Side-chain preferences of a minibinder against YgiN

A lone glutamate supplied the only acidic side chain at the site studied on quinol monooxygenase YgiN from Nannocystis. It projected from a glycine-rich stretch of helix, on a surface otherwise formed largely by prolines, leucines and other uncharged residues.

The target sequence was: MTTAHDHVHVVATLQAHPDHVAELAALLGELARTSRKQPGNLRFDVHQQSSNPNQLITIEHWDGPASVDAHMTSPHVGEVLGKLGPLLAAPPQIVRYSQIA

The 93-residue minibinder began as: GFGYVKVSLEDGEATVRIKIEELSEEELREIIRLIKEIERNDPDIKRITAIVRLKAGPVVVSYEKKNGEVKYRIFFFIEVPNMKELEEIVKEQ

This is the structural model for those sequences.
């Protein structure tokens, strides 16, 4: 059992081209479903910004950095990220957090 | 040179799959040369996506042709120390 101190939270922010929002959302939905099956995943949710529908985020919770690293280096994730890259209007922002409250 | 390269073509798009430990400026220029070679051999191609699997995770280099305009983009899904230098190389294209 990992401790809460080892847990990693990730927020990924993705800006879609307006013509590609639906496709980006579908790919992120696929990523969420497969990510929830990965060892160490505790949460993987996709949200759309309420006043800017072209902005999507993931809110993720992993039991440690090794689980995040294994996820990010998997061939399947690479394939999904390859498909979603061209749909983006700006570089993605992927940031890891530690919970403090 | 690359340790592993696989190219597939489907529906007017090409996907290049590259596995390397780190992405140097030289390696990125090699990837761009490969993308240009693919376009030269198939001028009607609209999109070429290079999925670069680094030791730490993926980086994607994208070529897109739309209305005769060519655009190269690079997407970092992991933190890399030379990110600004790599972005400048892509902007030069």
């Amino acid at each position: 059992m990992t401790t809460a101190h080892d847990h990693v939270h990730v927020v990924a922010t993705l800006q879609a081209h307006p013509d590609h929002v639906a496709e980006l959302a579908a790919l992120l939905g696929e990523l969420a479903r497969t990510s929830r099956k990965q060892p160490g995943n505790l949460r993987f949710d996709v949200h759309q910004q309420s006043s800017n529908p072209n902005q999507l985020i993931t809110i993720e919770h992993w039991d440690g950095p090794a689980s995040v690293d294994a996820h990010m280096t998997s061939p399947h994730v690479g394939e999904v990220l390859g498909k979603l890259g061209p749909l983006l209007a700006a570089p993605p922002q992927i940031v890891r957090y530690s919970q403090i409250a | 040179g690359f340790g592993y390269v696989k190219v597939s073509l489907e529906d007017g798009e090409a996907t290049v799959r590259i596995k390397i430990e780190e992405l140097s400026e030289e390696e990125l220029r090699e990837i761009i040369r490969l993308i240009k070679e693919i376009e030269r051999n198939d001028p009607d191609i609209k999109r070429i996506t290079a999925i670069v699997r680094l030791k730490a995770g993926p980086v994607v280099v994208s070529y897109e042709k739309k209305n005769g305009e060519v655009k190269y983009r690079i997407f970092f899904f992991i933190e890399v120390p030379n990110m600004k230098e790599l972005e400048e190389i892509v902007k030069e294209q």

All structures and effects on binding were predictions, obtained by evaluating computer-generated interfaces, and none was measured. The starting binder laid a sheet across the target helix, with its R17 forming a salt bridge to the glutamate, E79. Each step mutated the working design, meaning the best design found up to that point.

Step 1. The mutation R to P at position 73, in the binder's fifth strand, removed an arginine that hydrogen-bonded to the backbone of target L88. The model indicated a much weaker interface, and arginine was retained. No reliable pose emerged, but proline cannot donate that bond and probably also distorted the strand.

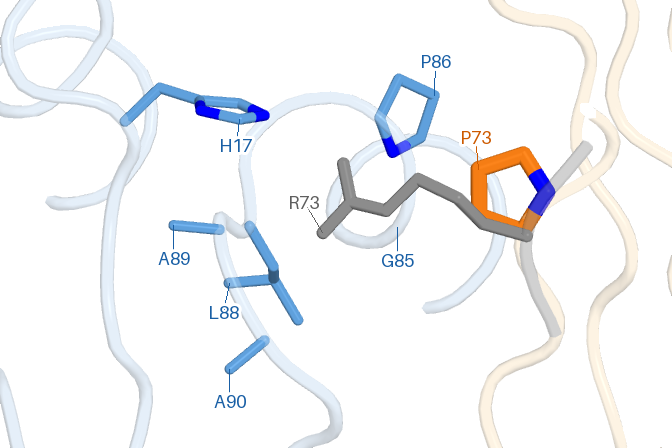
R to P at position 73 near target G85, P86 and L88, with the old side chain gray, the new one orange and target residues blue. Here and below, any dashes link polar atoms that lie close in one sampled model; the text counts only contacts that most of the models share.

Step 2. In the fourth strand, P to I at position 58 replaced a proline resting against target M72 and L81. Due to this mutation, the predicted interaction was undermined, and proline stayed. The variant could not be placed with confidence; the compact ring may have suited this spot better than a branched chain.

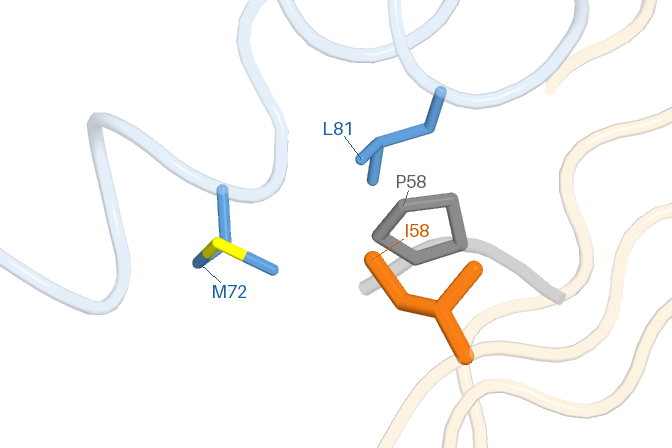
P to I at position 58, beside target M72 and L81.

Step 3. The mutation F to Y at position 77 added a hydroxyl to a binder loop residue that contacted target L81, L84, P92 and I94. Following this change, the binder was expected to bind more weakly, and it was set aside. Its pose was uncertain, although a polar group would plausibly be costly to bury in so hydrophobic a patch.

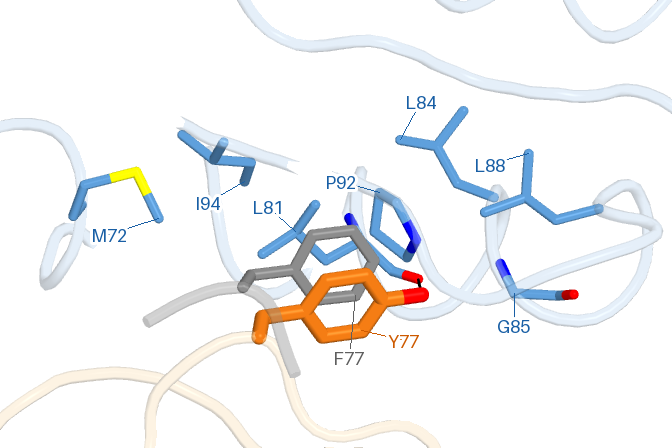
F to Y at position 77, with target L81, L84, P92 and I94.

Step 4. In the third strand, R to M at position 53 exchanged an arginine that lay against target P75. Checked in silico, the mutation looked like an upgrade and entered the working design. Methionine contacted target T73 instead. Binder R73 gained a hydrogen bond to the backbone of target P86, binder F75 traded target L88 and P92 for P86, and binder R47 lost its contact with that proline. A flexible, uncharged chain may have settled more easily at this edge of the site.

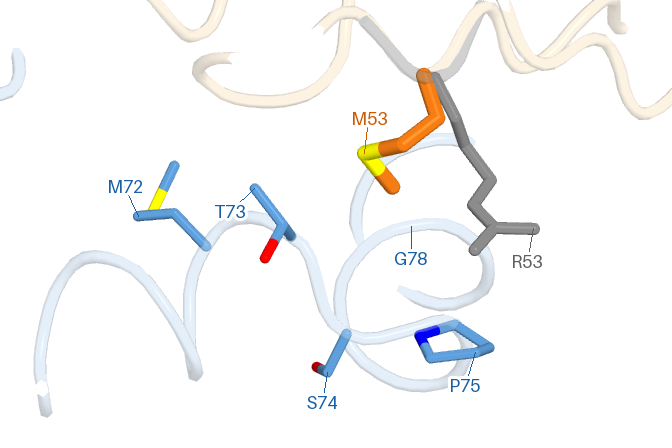
R to M at position 53, near target T73 and P75.

Step 5. The mutation L to Q at position 54 altered the next residue of that strand, which only grazed target T73. The model reported a greatly weakened interface, so leucine was kept. There was no dependable pose, and the marginal contact did not explain the loss; leucine may have supported the binder's own fold.

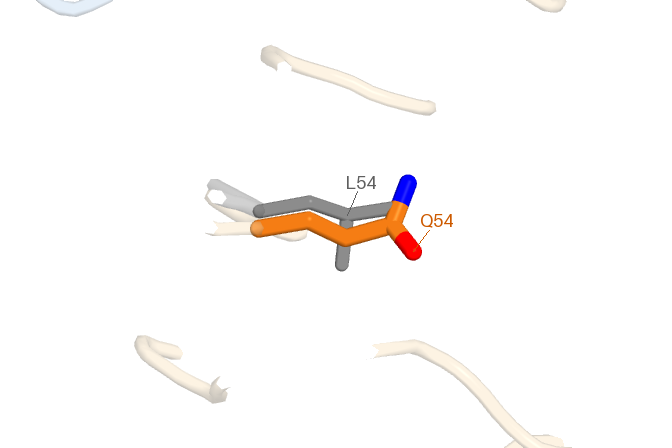
L to Q at position 54, with the variant laid onto the earlier pose and no target residue near enough to draw.

Step 6. In the fourth strand, V to I at position 60 enlarged a residue seated on target G82. Owing to this mutation, the computed interaction was reinforced, and isoleucine was carried forward. It reached target L81 as well as G82, while binder F77 gained contacts with target G85 and L88. Glycine leaves a shallow hollow on a helix, which the extra carbon probably helped to fill.

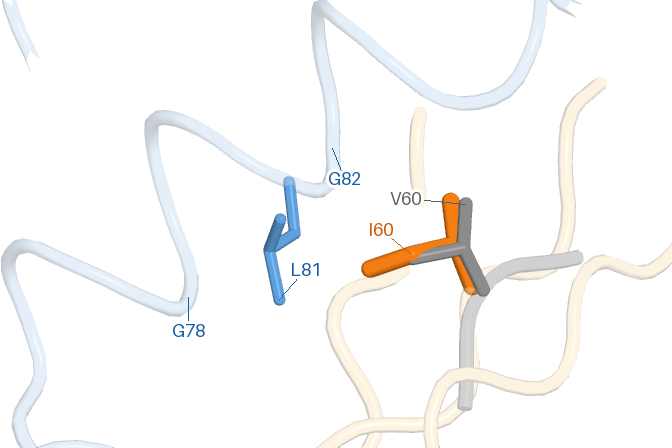
V to I at position 60, facing target G78, L81 and G82.

Step 7. Three mutations came together: R to K at position 47, M to F at position 53 and F to Y at position 75. The arginine had no persistent partner, the methionine touched target T73, and the phenylalanine covered target G85 and P86. Following these changes, predicted binding was far weaker, and none was adopted. Without a trustworthy pose, the loss could not be assigned, though a rigid ring at 53 or a buried hydroxyl at 75 might have contributed.

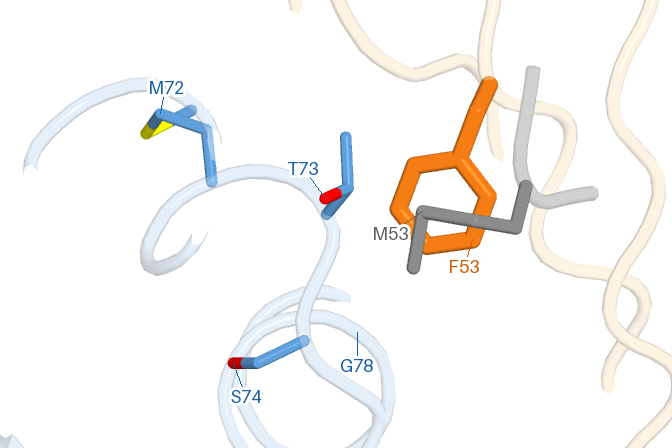
M to F at position 53, near target M72, T73 and S74.

Step 8. R to F at position 17 was combined with M to V at position 53 and I to V at position 60. The old residues had, respectively, paired with target E79, touched T73, and covered L81 and G82. Evaluated in silico, the set looked like a major downgrade and was discarded. Binder F17 lay on target P75 and G78, binder V53 still met target T73, and binder V60 only brushed target L81. Binder F77 also lost target L84, G85 and L88. The missing salt bridge and thinner packing probably both mattered.

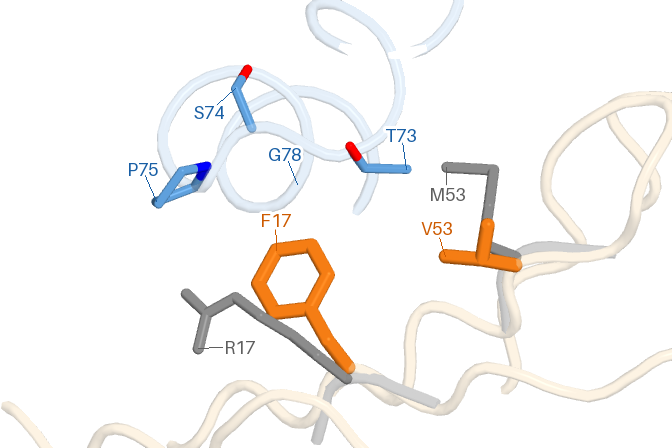
R to F at position 17 and M to V at position 53 near target T73, P75 and G78, with the old binder laid onto the new pose.

Step 9. The mutation G to Q at position 57 added a side chain where the fourth strand skimmed target M72 and T73. According to the model, it weakened the interface, and glycine remained. Glutamine hydrogen-bonded to the backbone of target M72 and S74 and contacted T73, but the binder shifted. Its R47 reached target H17, its T49 moved from target G82 to P86, its I51 left target G78, and its R17 lost the salt bridge. The new bonds apparently did not repay that displacement.

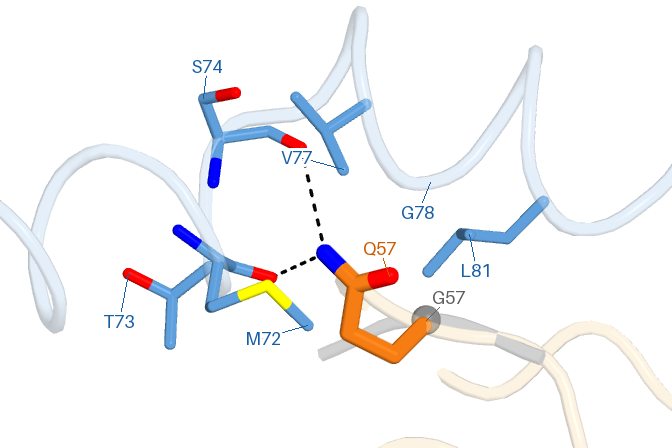
G to Q at position 57 near target M72, T73 and S74, with the old binder laid onto the new pose.

Step 10. R to I at position 17, K to M at position 55 and F to Y at position 77 were introduced together. They affected the salt bridge to target E79, a faint loop contact with target T73, and packing on the target patch around L81 and I94. Due to these mutations, the modelled interaction was severely undermined, and the working design stood. No pose was well supported. Tyrosine had already been unfavorable alone, and removing the charge pair may have deepened the loss.

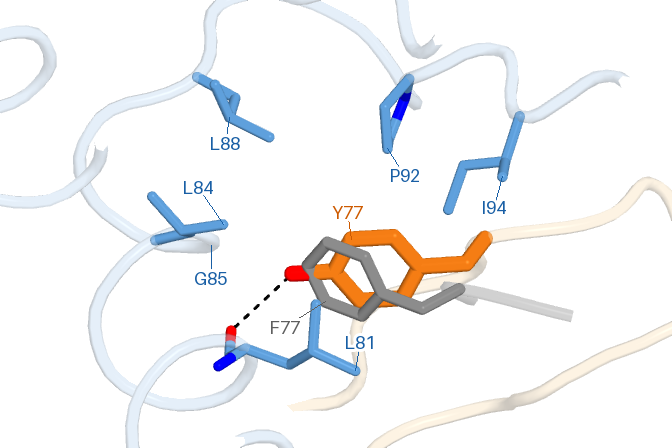
F to Y at position 77, among target L81, L84, L88, P92 and I94.

Step 11. In the third strand, I to Y at position 51 replaced a residue lying over target G78 and E79. Following the mutation, the binder was predicted to bind far more weakly, so isoleucine stayed. The geometry was unresolved, but a large ring may not have fitted where sheet and helix approached closely.

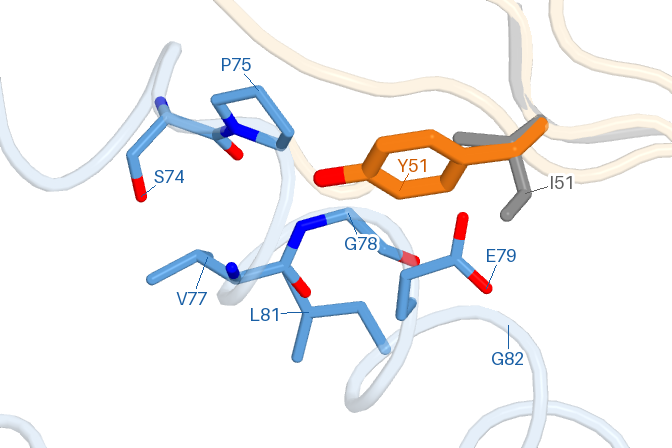
I to Y at position 51 near target G78, E79 and G82, with the variant laid onto the earlier pose.

Step 12. D to N at position 42, S to Y at position 62 and K to R at position 71 were made at once. The serine, in the fourth strand, lightly touched target P86, while the other two had no lasting target contact. Checked computationally, the combination looked like an upgrade, and all three were carried forward. Binder Y62 hydrogen-bonded to the backbone of target L81 and lay across G82, G85 and P86; binder N42 and R71 still lacked steady partners. Binder R47 regained target P86, binder R73 bonded to the backbone of target G85, and binder F75 exchanged target P86 for L88, while binder F77 lost target L84 and G85. Tyrosine was the likeliest contributor, since glycines expose backbone to a flat ring and its hydroxyl, but it was not tested alone.

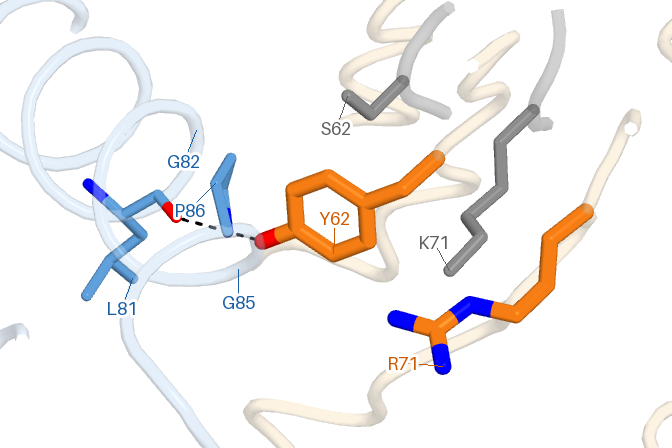
S to Y at position 62 and K to R at position 71, with target L81, G82, G85 and P86.

Step 13. R to Y at position 17, R to M at position 47 and F to I at position 77 replaced the binder's partners for target E79, for P86, and for L81, P92 and I94, respectively. The model pointed to a much weaker interface, and the set was dropped. No convincing arrangement was found; losing both the salt bridge and the loop's aromatic ring was a plausible cause.

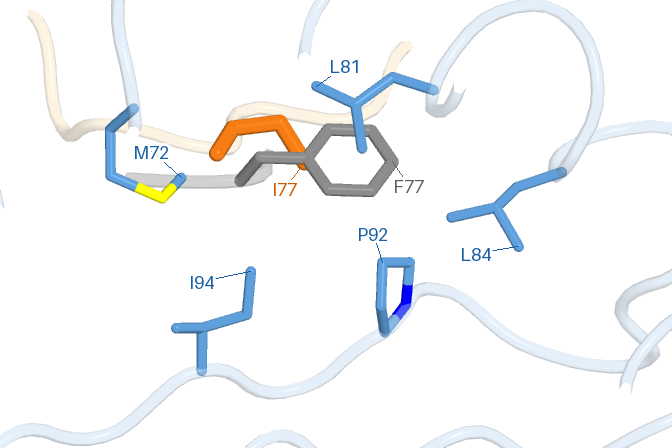
F to I at position 77, near target L81, P92 and I94.

Step 14. K to L at position 55 accompanied E to M at position 64 and F to V at position 77. The lysine scarcely reached target T73, the glutamate had no stable contact, and the phenylalanine met target L81, P92 and I94. As a result of these mutations, the predicted interaction was badly undermined, and none was kept. The pose remained in doubt, but valine was probably too short to span that patch.

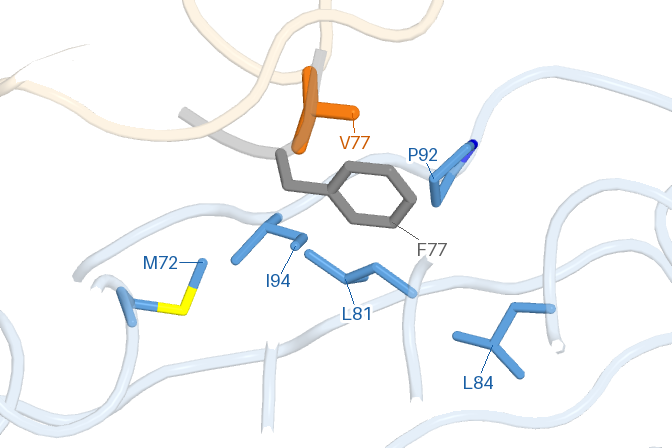
F to V at position 77, near target L81, P92 and I94.

Step 15. I to N at position 60, E to Y at position 64 and F to I at position 77 were combined. The isoleucine had covered target L81 and G82, the glutamate had no regular partner, and the phenylalanine had bridged target L81, P92 and I94. Following these changes, expected binding was far weaker, and the working design was unchanged. No credible pose was obtained, though a polar amide at 60 and a smaller residue at 77 may have stripped nonpolar cover from target L81.

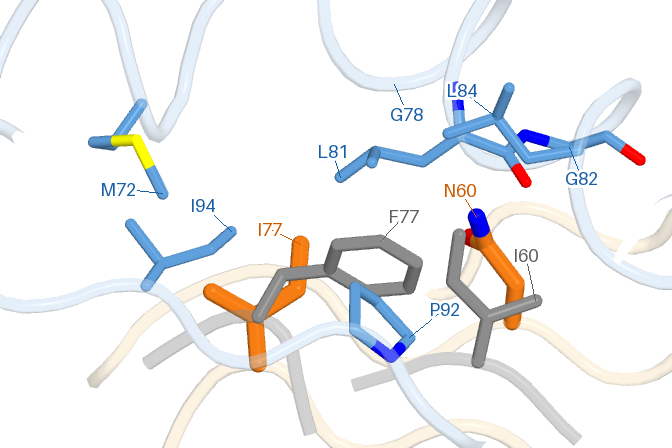
F to I at position 77 and I to N at position 60, with target L81, G82, P92 and I94.

Step 16. M to R at position 53 and Y to S at position 62 restored two starting residues, alongside I to V at position 78. The methionine had touched target T73, the tyrosine had engaged target L81, G82, G85 and P86, and the loop isoleucine had no consistent contact. Examined in silico, the variant looked like a large downgrade and was rejected. Binder R53 bonded to the backbone of target T73 and contacted P75, whereas binder S62 hardly reached target P86. Binder R73 swapped its bond to target G85 for one to H17, binder R17 added packing on target E79, and binder F75 lost target P91. The result was consistent with steps 4 and 12, without separating the mutations' effects.

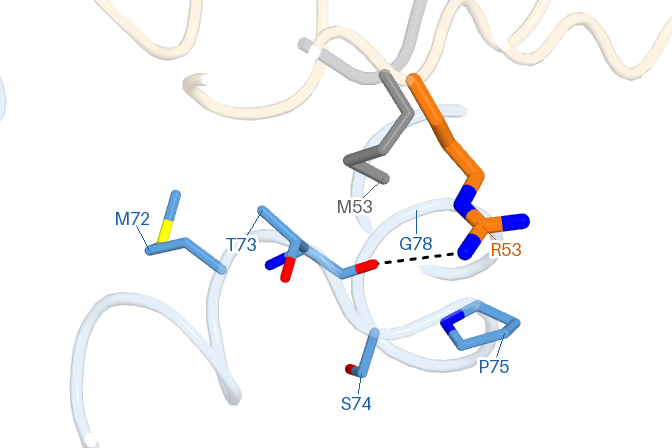
M to R at position 53, near target T73, S74 and P75.

The best design overall was that of step 12, predicted to bind far better than the start and modelled with a confident interface. It carried the new residues N42, M53, I60, Y62 and R71, and its sequence was: GFGYVKVSLEDGEATVRIKIEELSEEELREIIRLIKEIERNNPDIKRITAIVMLKAGPVIVYYEKKNGEVRYRIFFFIEVPNMKELEEIVKEQ

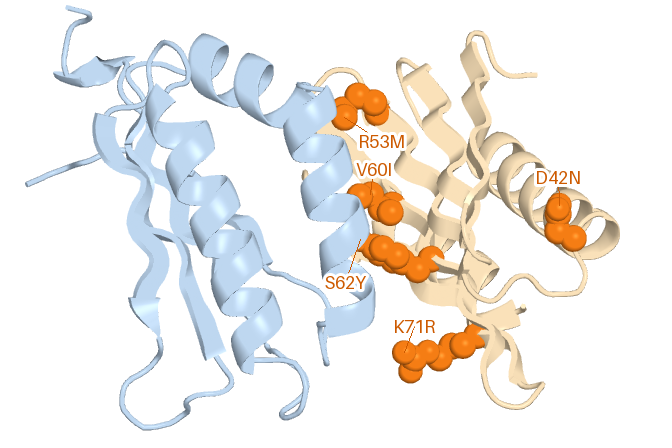
The final complex, with the target pale blue, the binder pale orange and side chains that differ from the start as orange spheres.

Taken together, the predictions favored a sheet fitted closely to the target's glycine-rich helix. On the binder, this meant isoleucine at 51 over target G78 and E79, isoleucine at 60 over target L81 and G82, and probably tyrosine at 62 to cover the glycines and bond to exposed backbone. Phenylalanines at binder positions 75 and 77 covered the hydrophobic surface around target P92, while methionine at 53 and proline at 58 suited the edge near target M72 and T73. Binder arginines provided polar anchors, R17 to target E79 and R73 to the backbone of target G85 and L88, although R17 was only ever replaced alongside other mutations.

The predictions disfavored proline at binder position 73, tyrosine at 51 or 77, isoleucine at 58, and glutamine at 54 or 57. On the less direct evidence of combined mutations, they also argued against shrinking binder F77, making position 60 polar or removing the positive charge opposite target E79.